Interviewer: The target is norsolorinic acid reductase-like protein: MTSTIVLISGANRGLGKGLLELYLAKPDHIVIAANRDPENAASKALAKLPTGSGSRLIVVKVDASIETDALEAVKTLTSQGIDHIDIVIANAGVSYAWPKVSELKIEDLQGHLVPNVFGVVWLYQATLPLLLKAERPKFATIGSTSGCLEVSCSSRERWYWVLFMIADFKQ

The starting nanobody, numbered sequentially, is: EVQLVESGGGLVQPGGSLRLSCVGSGRGFDPLFRGWYRQAPGQEPEFLARIFLDGSIEYADSVKGRFTISRDLAKSTVYLQMDYLKPEDTAVYYCNALLVDTWEEAWGQGTQVTVSS

Folding the sequences together gives this model.
Amino acid sequence: MTSTIVLISGANRGLGKGLLELYLAKPDHIVIAANRDPENAASKALAKLPTGSGSRLIVVKVDASIETDALEAVKTLTSQGIDHIDIVIANAGVSYAWPKVSELKIEDLQGHLVPNVFGVVWLYQATLPLLLKAERPKFATIGSTSGCLEVSCSSRERWYWVLFMIADFKQ
Amino acid sequence: EVQLVESGGGLVQPGGSLRLSCVGSGRGFDPLFRGWYRQAPGQEPEFLARIFLDGSIEYADSVKGRFTISRDLAKSTVYLQMDYLKPEDTAVYYCNALLVDTWEEAWGQGTQVTVSS
Repeated sequence: MTSTIVLISGANRGLGKGLLELYLAKPDHIVIAANRDPENAASKALAKLPTGSGSRLIVVKVDASIETDALEAVKTLTSQGIDHIDIVIANAGVSYAWPKVSELKIEDLQGHLVPNVFGVVWLYQATLPLLLKAERPKFATIGSTSGCLEVSCSSRERWYWVLFMIADFKQ
Repeated sequence: EVQLVESGGGLVQPGGSLRLSCVGSGRGFDPLFRGWYRQAPGQEPEFLARIFLDGSIEYADSVKGRFTISRDLAKSTVYLQMDYLKPEDTAVYYCNALLVDTWEEAWGQGTQVTVSS
């Protein structure tokens, strides 16, 4: 019997924590929380969550704004005996400025693009070798309409973006 | 295994209200989101609303302010309250869910809503 291995970025609050709770309560799951700060109170509280029979939690550091964190996290996971990942959910992101386009500062744009776009790519690239060892791998991104700098983004287009990469692993 | 069953459709006069229900059941019913779509004859399906695992909600612009999605977690039920109904709201209404075990959508059979004087 092999465990299902699920990695969730941004798993210490909101939807990411909800997904982590759901998987962790199932039997025979290894749930990996890839959080910005593993040592904060929210991350430490994850250790007290209901845990299914044969399941366990691993917490690692991944800041979506730091290019190297995802690779370092995979090295850490590999050193702990993780030899594949079945599901990766890229949920980490930020929204801290919503200026009019006429008032947009490039540094605020970069502050959103780096974690919300580049951070997703970095996580995908870092986890791909482990995903390819899974029998039926999935990679999902969870986007937010608040990550769009123009008000014209629709909720239907957001969901398409969220699921865009799931089917790529079904060979 | 996973089953979604809509109810609450029917005939209503313009300006009236209806509340749709969708009960989810079966092994593997662990939704990331539950949502509502509608389809009028000869048209593409239209997204209306969805509610995510963490309680966050999205609405289509076309129904924002008139339709309200809610849920009862104990009953595995999601609701769509539809107010100020117009003849153009006439359609078959479908609920769906994205299941985390398979990452596939499950759909109900649909319930007819007809807005007519």

Designer: All structures and changes in binding discussed here are computed predictions, unconfirmed by measurement.

Interviewer: What do the nanobody replacements R50W and W103E do?

Designer: Arg50 in CDR2 has no stable partner, while Trp103 in CDR3 hydrogen-bonds to the target's Tyr23 and lies against Ile89, Lys138, Ala140 and Leu163. The mutant is a much poorer predicted binder, with no reliable placement. Glutamate probably suits that largely nonpolar patch badly, though either replacement could be responsible.

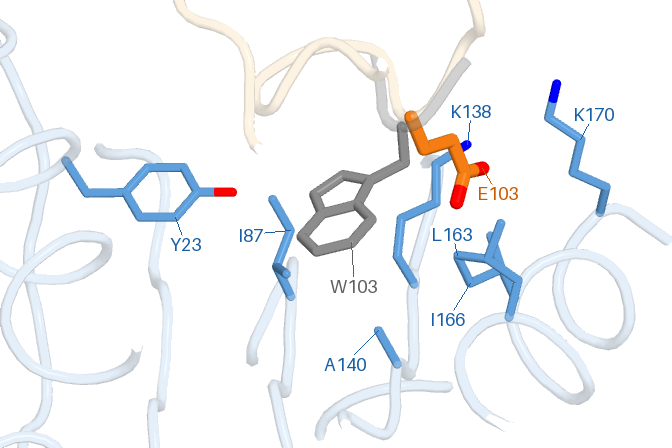
W103E, overlaid on the earlier pose, is shown near the target's Tyr23, Lys138 and Ala140, with the old side chain gray, the new orange and target residues blue. The close-ups each come from a single predicted structure, whose polar contacts are dashed; the discussion ignores those that don't recur across predictions.

Interviewer: And F33R with L53M?

Designer: Phe33 in CDR1 makes no consistent contact; Leu53 in CDR2 rests on the target's helical Leu15, Gly18 and Leu19. This pair is predicted to be very harmful. The binding position becomes uncertain, so contacts cannot explain why.

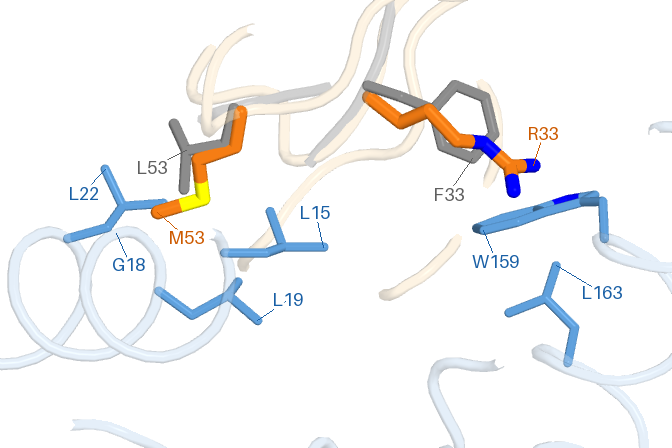
F33R and L53M are overlaid on the earlier pose near the target's Leu15, Leu19 and Trp159.

Interviewer: What about R50E and L53Y?

Designer: These again replace the unpartnered Arg50 and the helix-facing Leu53. The modelled interface deteriorates sharply, and no dependable pose emerges. Tyrosine may be too bulky against the helix, but the charge reversal could also matter.

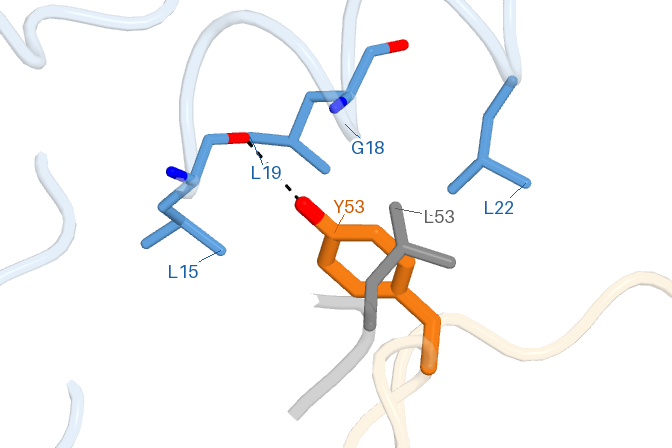
L53Y is shown with the target's Leu15, Gly18, Leu19 and Leu22.

Interviewer: Suppose R50F accompanies D30Y?

Designer: Arg50 lacks a partner, whereas Asp30 in CDR1 touches the target's Leu22 and forms a salt bridge with Lys26. The result is a poorer predicted binder. In a shifted pose, Tyr30 keeps Leu22 and Phe50 grazes the target's Arg156. Losing the salt bridge plausibly contributes.

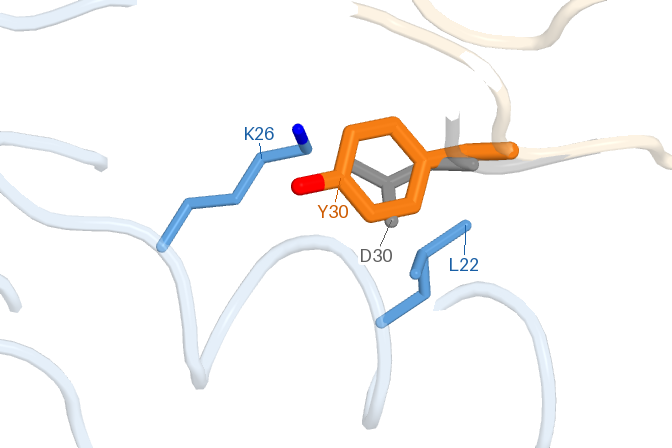
D30Y is shown with the target's Leu22 and Lys26.

Interviewer: How do F52Y and V100S fare?

Designer: Phe52 in CDR2 leans on the target's Leu15. Val100 in CDR3 meets Leu19, Leu22 and Tyr23, hydrogen-bonding to the last through its backbone. The modelled interface deteriorates greatly, leaving no trustworthy arrangement. Both replacements add hydroxyls at nonpolar contacts, which may be costly.

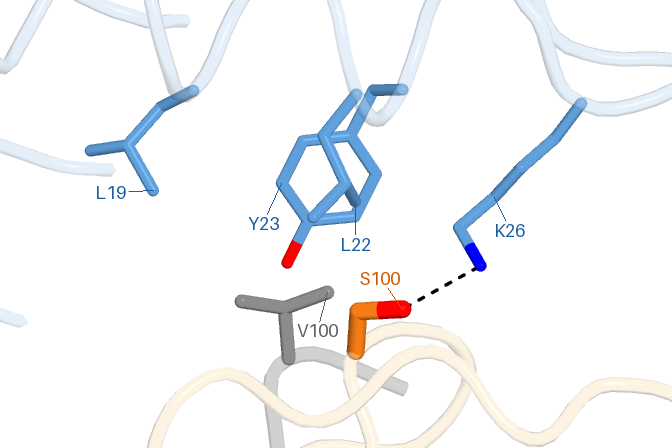
V100S is shown with the target's Leu19, Leu22, Tyr23 and Lys26.

Interviewer: What happens with D54E and L98P?

Designer: Asp54 in CDR2 sits against the target's Gly14 and Leu15, hydrogen-bonding to the Leu15 backbone. Leu98 in CDR3 has no lasting contact. The combination is predicted to be severely harmful, and its placement is unresolved. Glutamate might overreach that bond, or proline might distort CDR3.

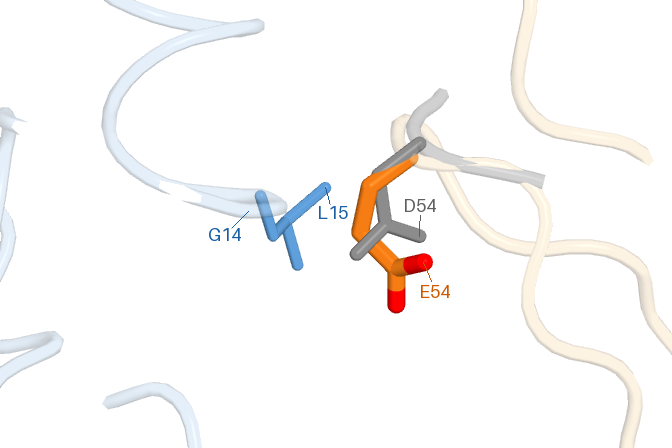
D54E is overlaid on the earlier pose beside the target's Gly14 and Leu15.

Interviewer: And L32I with S56Y?

Designer: Leu32 in CDR1 touches the target's Leu15 and Leu19; Ser56 in CDR2 has no regular partner. The modelled interface improves, making this mutant the reference. Ile32 keeps only Leu19, Tyr56 brushes the target's Thr145 and Ser146, and the nanobody's Trp103 gains Ile142. Better seating against the strands may explain it, but neither replacement is isolated.

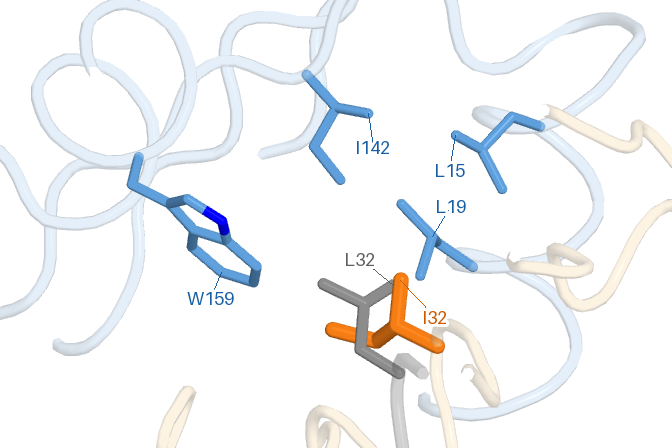
L32I is shown with the target's Leu15, Leu19, Ile142 and Trp159.

Interviewer: From there, what about Y56R, L98F and W103F?

Designer: Tyr56 has those light contacts, Leu98 has none, and Trp103 links the target's Tyr23 with its strands. Together the replacements are predicted to be harmful. The pose moves: Arg56 skims the target's Leu15 and residues 142 to 144, both phenylalanines reach Ile166, and Phe103 also meets Ile87, Ile89 and Ala140. Phenylalanine cannot supply tryptophan's hydrogen bond to Tyr23, one likely cost.

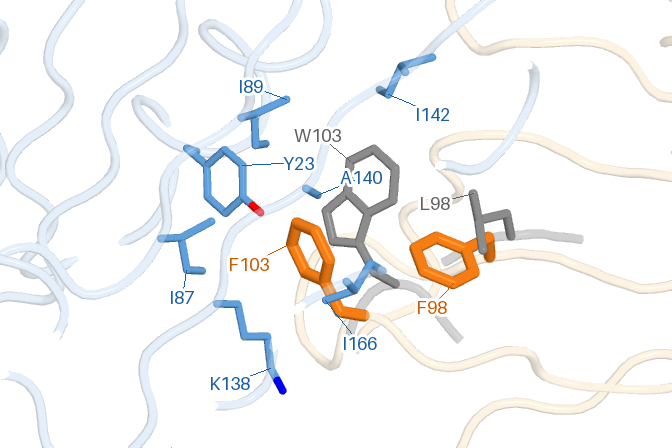
W103F and L98F are shown near the target's Tyr23, Ile89, Ala140 and Ile166.

Interviewer: What of R50N, L98I and D101S?

Designer: In the reference, Arg50 now touches the target's Trp159, Leu98 remains unpartnered, and Asp101 in CDR3 forms a salt bridge with Lys26. This is a far poorer predicted binder. The nanobody shifts, Asn50 and Ile98 find no partners, and Ser101 only grazes the target's Tyr23, Lys26 and Ile87. New contacts elsewhere apparently cannot offset losing the bridge and Trp159.

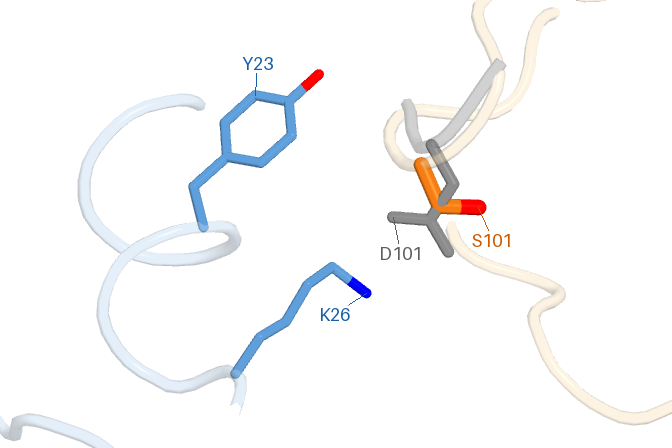
D101S is shown beside the target's Tyr23 and Lys26, with the old binder overlaid on the new pose.

Interviewer: How about I32V, F52Q and Y56L?

Designer: Ile32 contacts the target's Leu19, Phe52 its Leu15, and Tyr56, lightly, Thr145 and Ser146. The set is predicted to be harmless, without a gain, so the reference stays. Val32 and Gln52 keep their partners in a shifted pose, while Leu56 has none. The nanobody's Trp103 trades the target's Lys138 for Leu19, and its Glu104 forms a salt bridge with that lysine, so gains and losses may cancel.

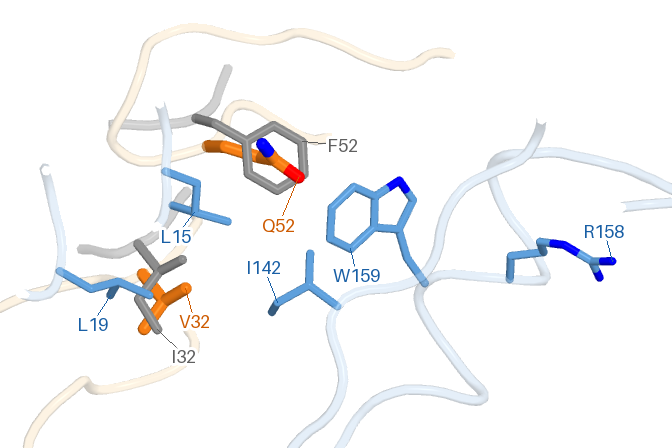
F52Q and I32V are shown near the target's Leu15, Leu19 and Arg158.

Interviewer: And L53V with L98M?

Designer: Leu53 covers the target's Leu15, Gly18 and Leu19, and Leu98 is still free. The modelled interface is about as good as before, and the reference stands. As the pose adjusts, Val53 meets the target's Gly18 and Leu22, and Met98 reaches Trp161. This looks like an even exchange of nonpolar contacts.

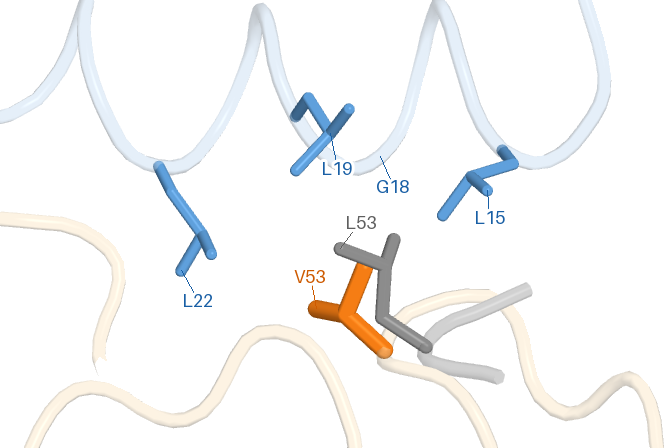
L53V is shown with the target's Leu15, Gly18, Leu19 and Leu22.

Interviewer: What if L53V comes with E58D instead?

Designer: Leu53 starts on the same helix, and Glu58 in CDR2 touches and hydrogen-bonds to the target's Thr145. This mutant is a better predicted binder and becomes the reference. The pose shifts, with Val53 again on Gly18 and Leu22. Asp58 meets the target's Glu157 and hydrogen-bonds to the Arg158 backbone. That arginine also gains a salt bridge from the nanobody's Asp54 and contact with Tyr56. The shorter acid probably helps CDR2 settle there, although it never appears without Val53.

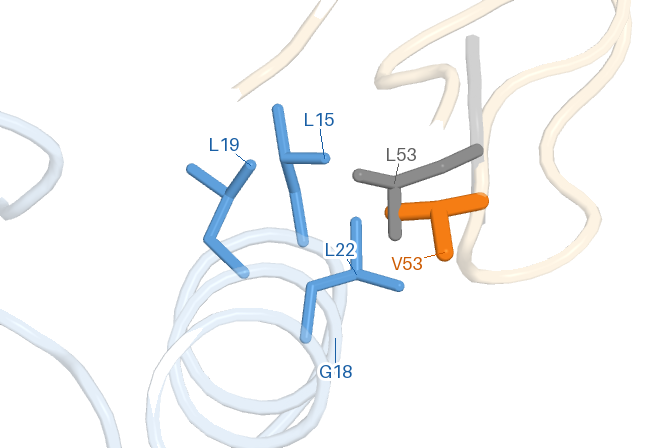
L53V is drawn among the target's Leu15, Gly18, Leu19 and Leu22.

Interviewer: Where do F52W, V53I and Y56L lead?

Designer: Phe52 now spans the target's Leu15 and Arg158, Val53 touches Gly18 and Leu22, and Tyr56 lies against Arg158. The trio is predicted to be helpful and carries forward as the reference. All keep their partners, while the nanobody's Asp30, Trp103 and Glu104 gain the target's Leu22, Tyr160 and Phe164, respectively. Larger side chains at 52 and 53 may fill the interface better, though the credit cannot be divided.

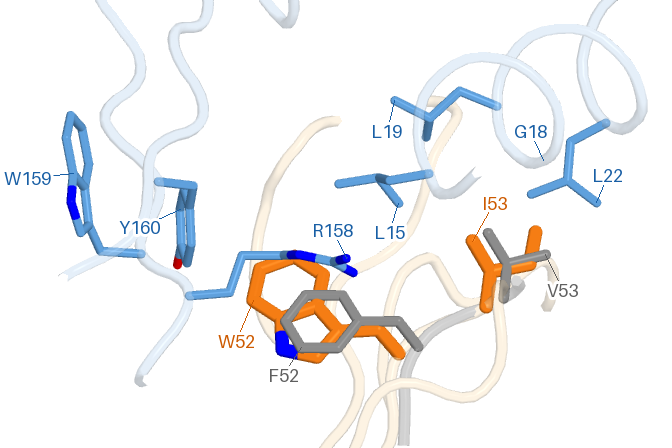
F52W and V53I are shown near the target's Leu15, Gly18, Leu22 and Arg158.

Interviewer: What do D30Q and W52K do?

Designer: Asp30 touches the target's Leu22 and pairs with Lys26; Trp52 spans Leu15 and Arg158. The modelled interface deteriorates badly. In an altered pose, Gln30 only hydrogen-bonds to Lys26, Lys52 scarcely reaches Leu15, and the nanobody's Asp54 and Leu56 lose Arg158. Lysine may repel that arginine, compounding the lost salt bridge at 30.

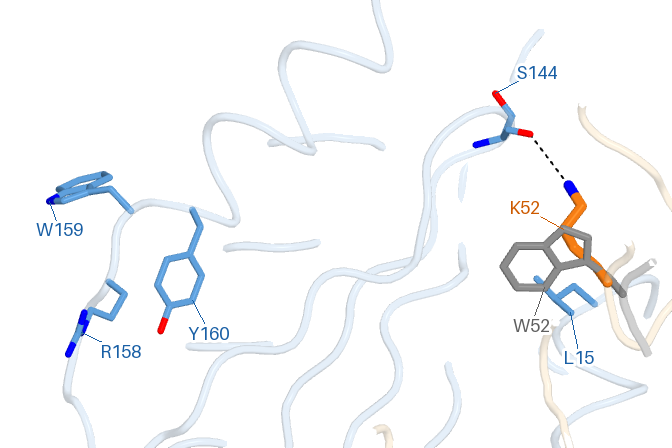
W52K is shown near the target's Leu15, Arg158 and Tyr160.

Interviewer: And F33Y with D54V?

Designer: Phe33 now rests against the target's Tyr160. Asp54 touches Gly14, bonds to the Leu15 backbone and pairs with Arg158. These replacements are predicted to be strongly harmful. The pose changes, Tyr33 has no stable partner, and Val54 meets the target's Leu15 and Gly18. Valine's side chain can make neither polar link, which probably helps loosen CDR2: Trp52 also loses Arg158.

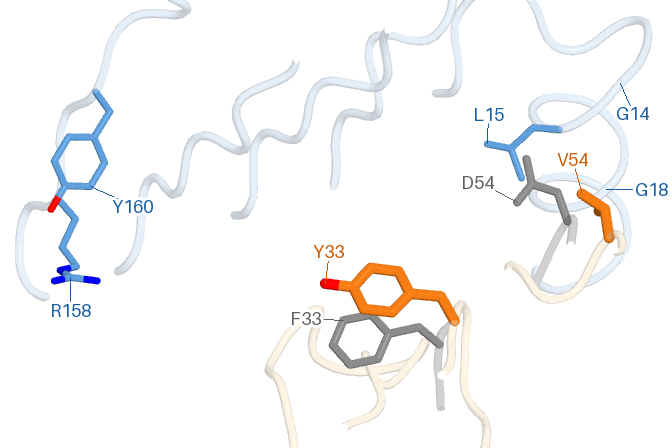
D54V and F33Y are shown near the target's Gly14, Leu15, Arg158 and Tyr160.

Interviewer: Which design is best overall?

Designer: The one carrying L32I, F52W, L53I, S56L and E58D is a far better predicted binder than the start, with a confidently modelled interface: EVQLVESGGGLVQPGGSLRLSCVGSGRGFDPIFRGWYRQAPGQEPEFLARIWIDGLIDYADSVKGRFTISRDLAKSTVYLQMDYLKPEDTAVYYCNALLVDTWEEAWGQGTQVTVSS

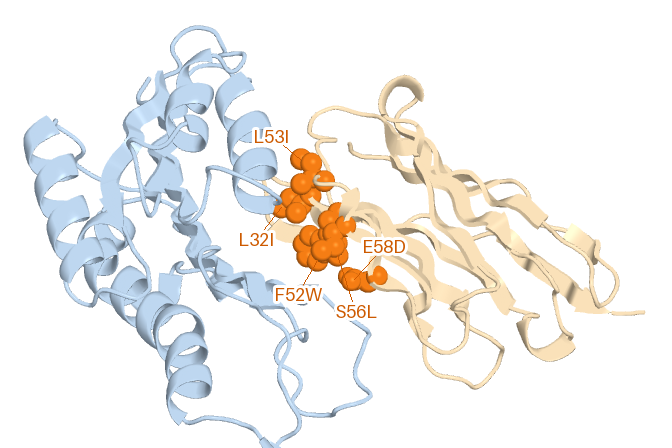
The final complex shows the target in pale blue, the binder in pale orange and the changed side chains as orange spheres.

Interviewer: So what does this target want?

Designer: The predictions favor nonpolar side chains against its helical Leu15, Leu19, Leu22 and Tyr23, supplied by the nanobody's Ile32, Trp52, Ile53 and Val100. They favor tryptophan at 103, hydrogen-bonding to the target's Tyr23 while covering strand residues including Ile89, Ile142 and Phe164, and phenylalanine at 33 against Tyr160. Aspartates suit the basic sites: 30 and 101 for the target's Lys26, 54 for the Arg158 side chain and Leu15 backbone, and 58 for the Arg158 backbone.

Positions 32, 53 and 56 appear to allow some variety. With the caveat that replacements always come in groups, the predictions argue against removing those acids, replacing Trp103 or Arg50, making position 100 polar, or putting a positive charge at 52 beside the target's Arg158.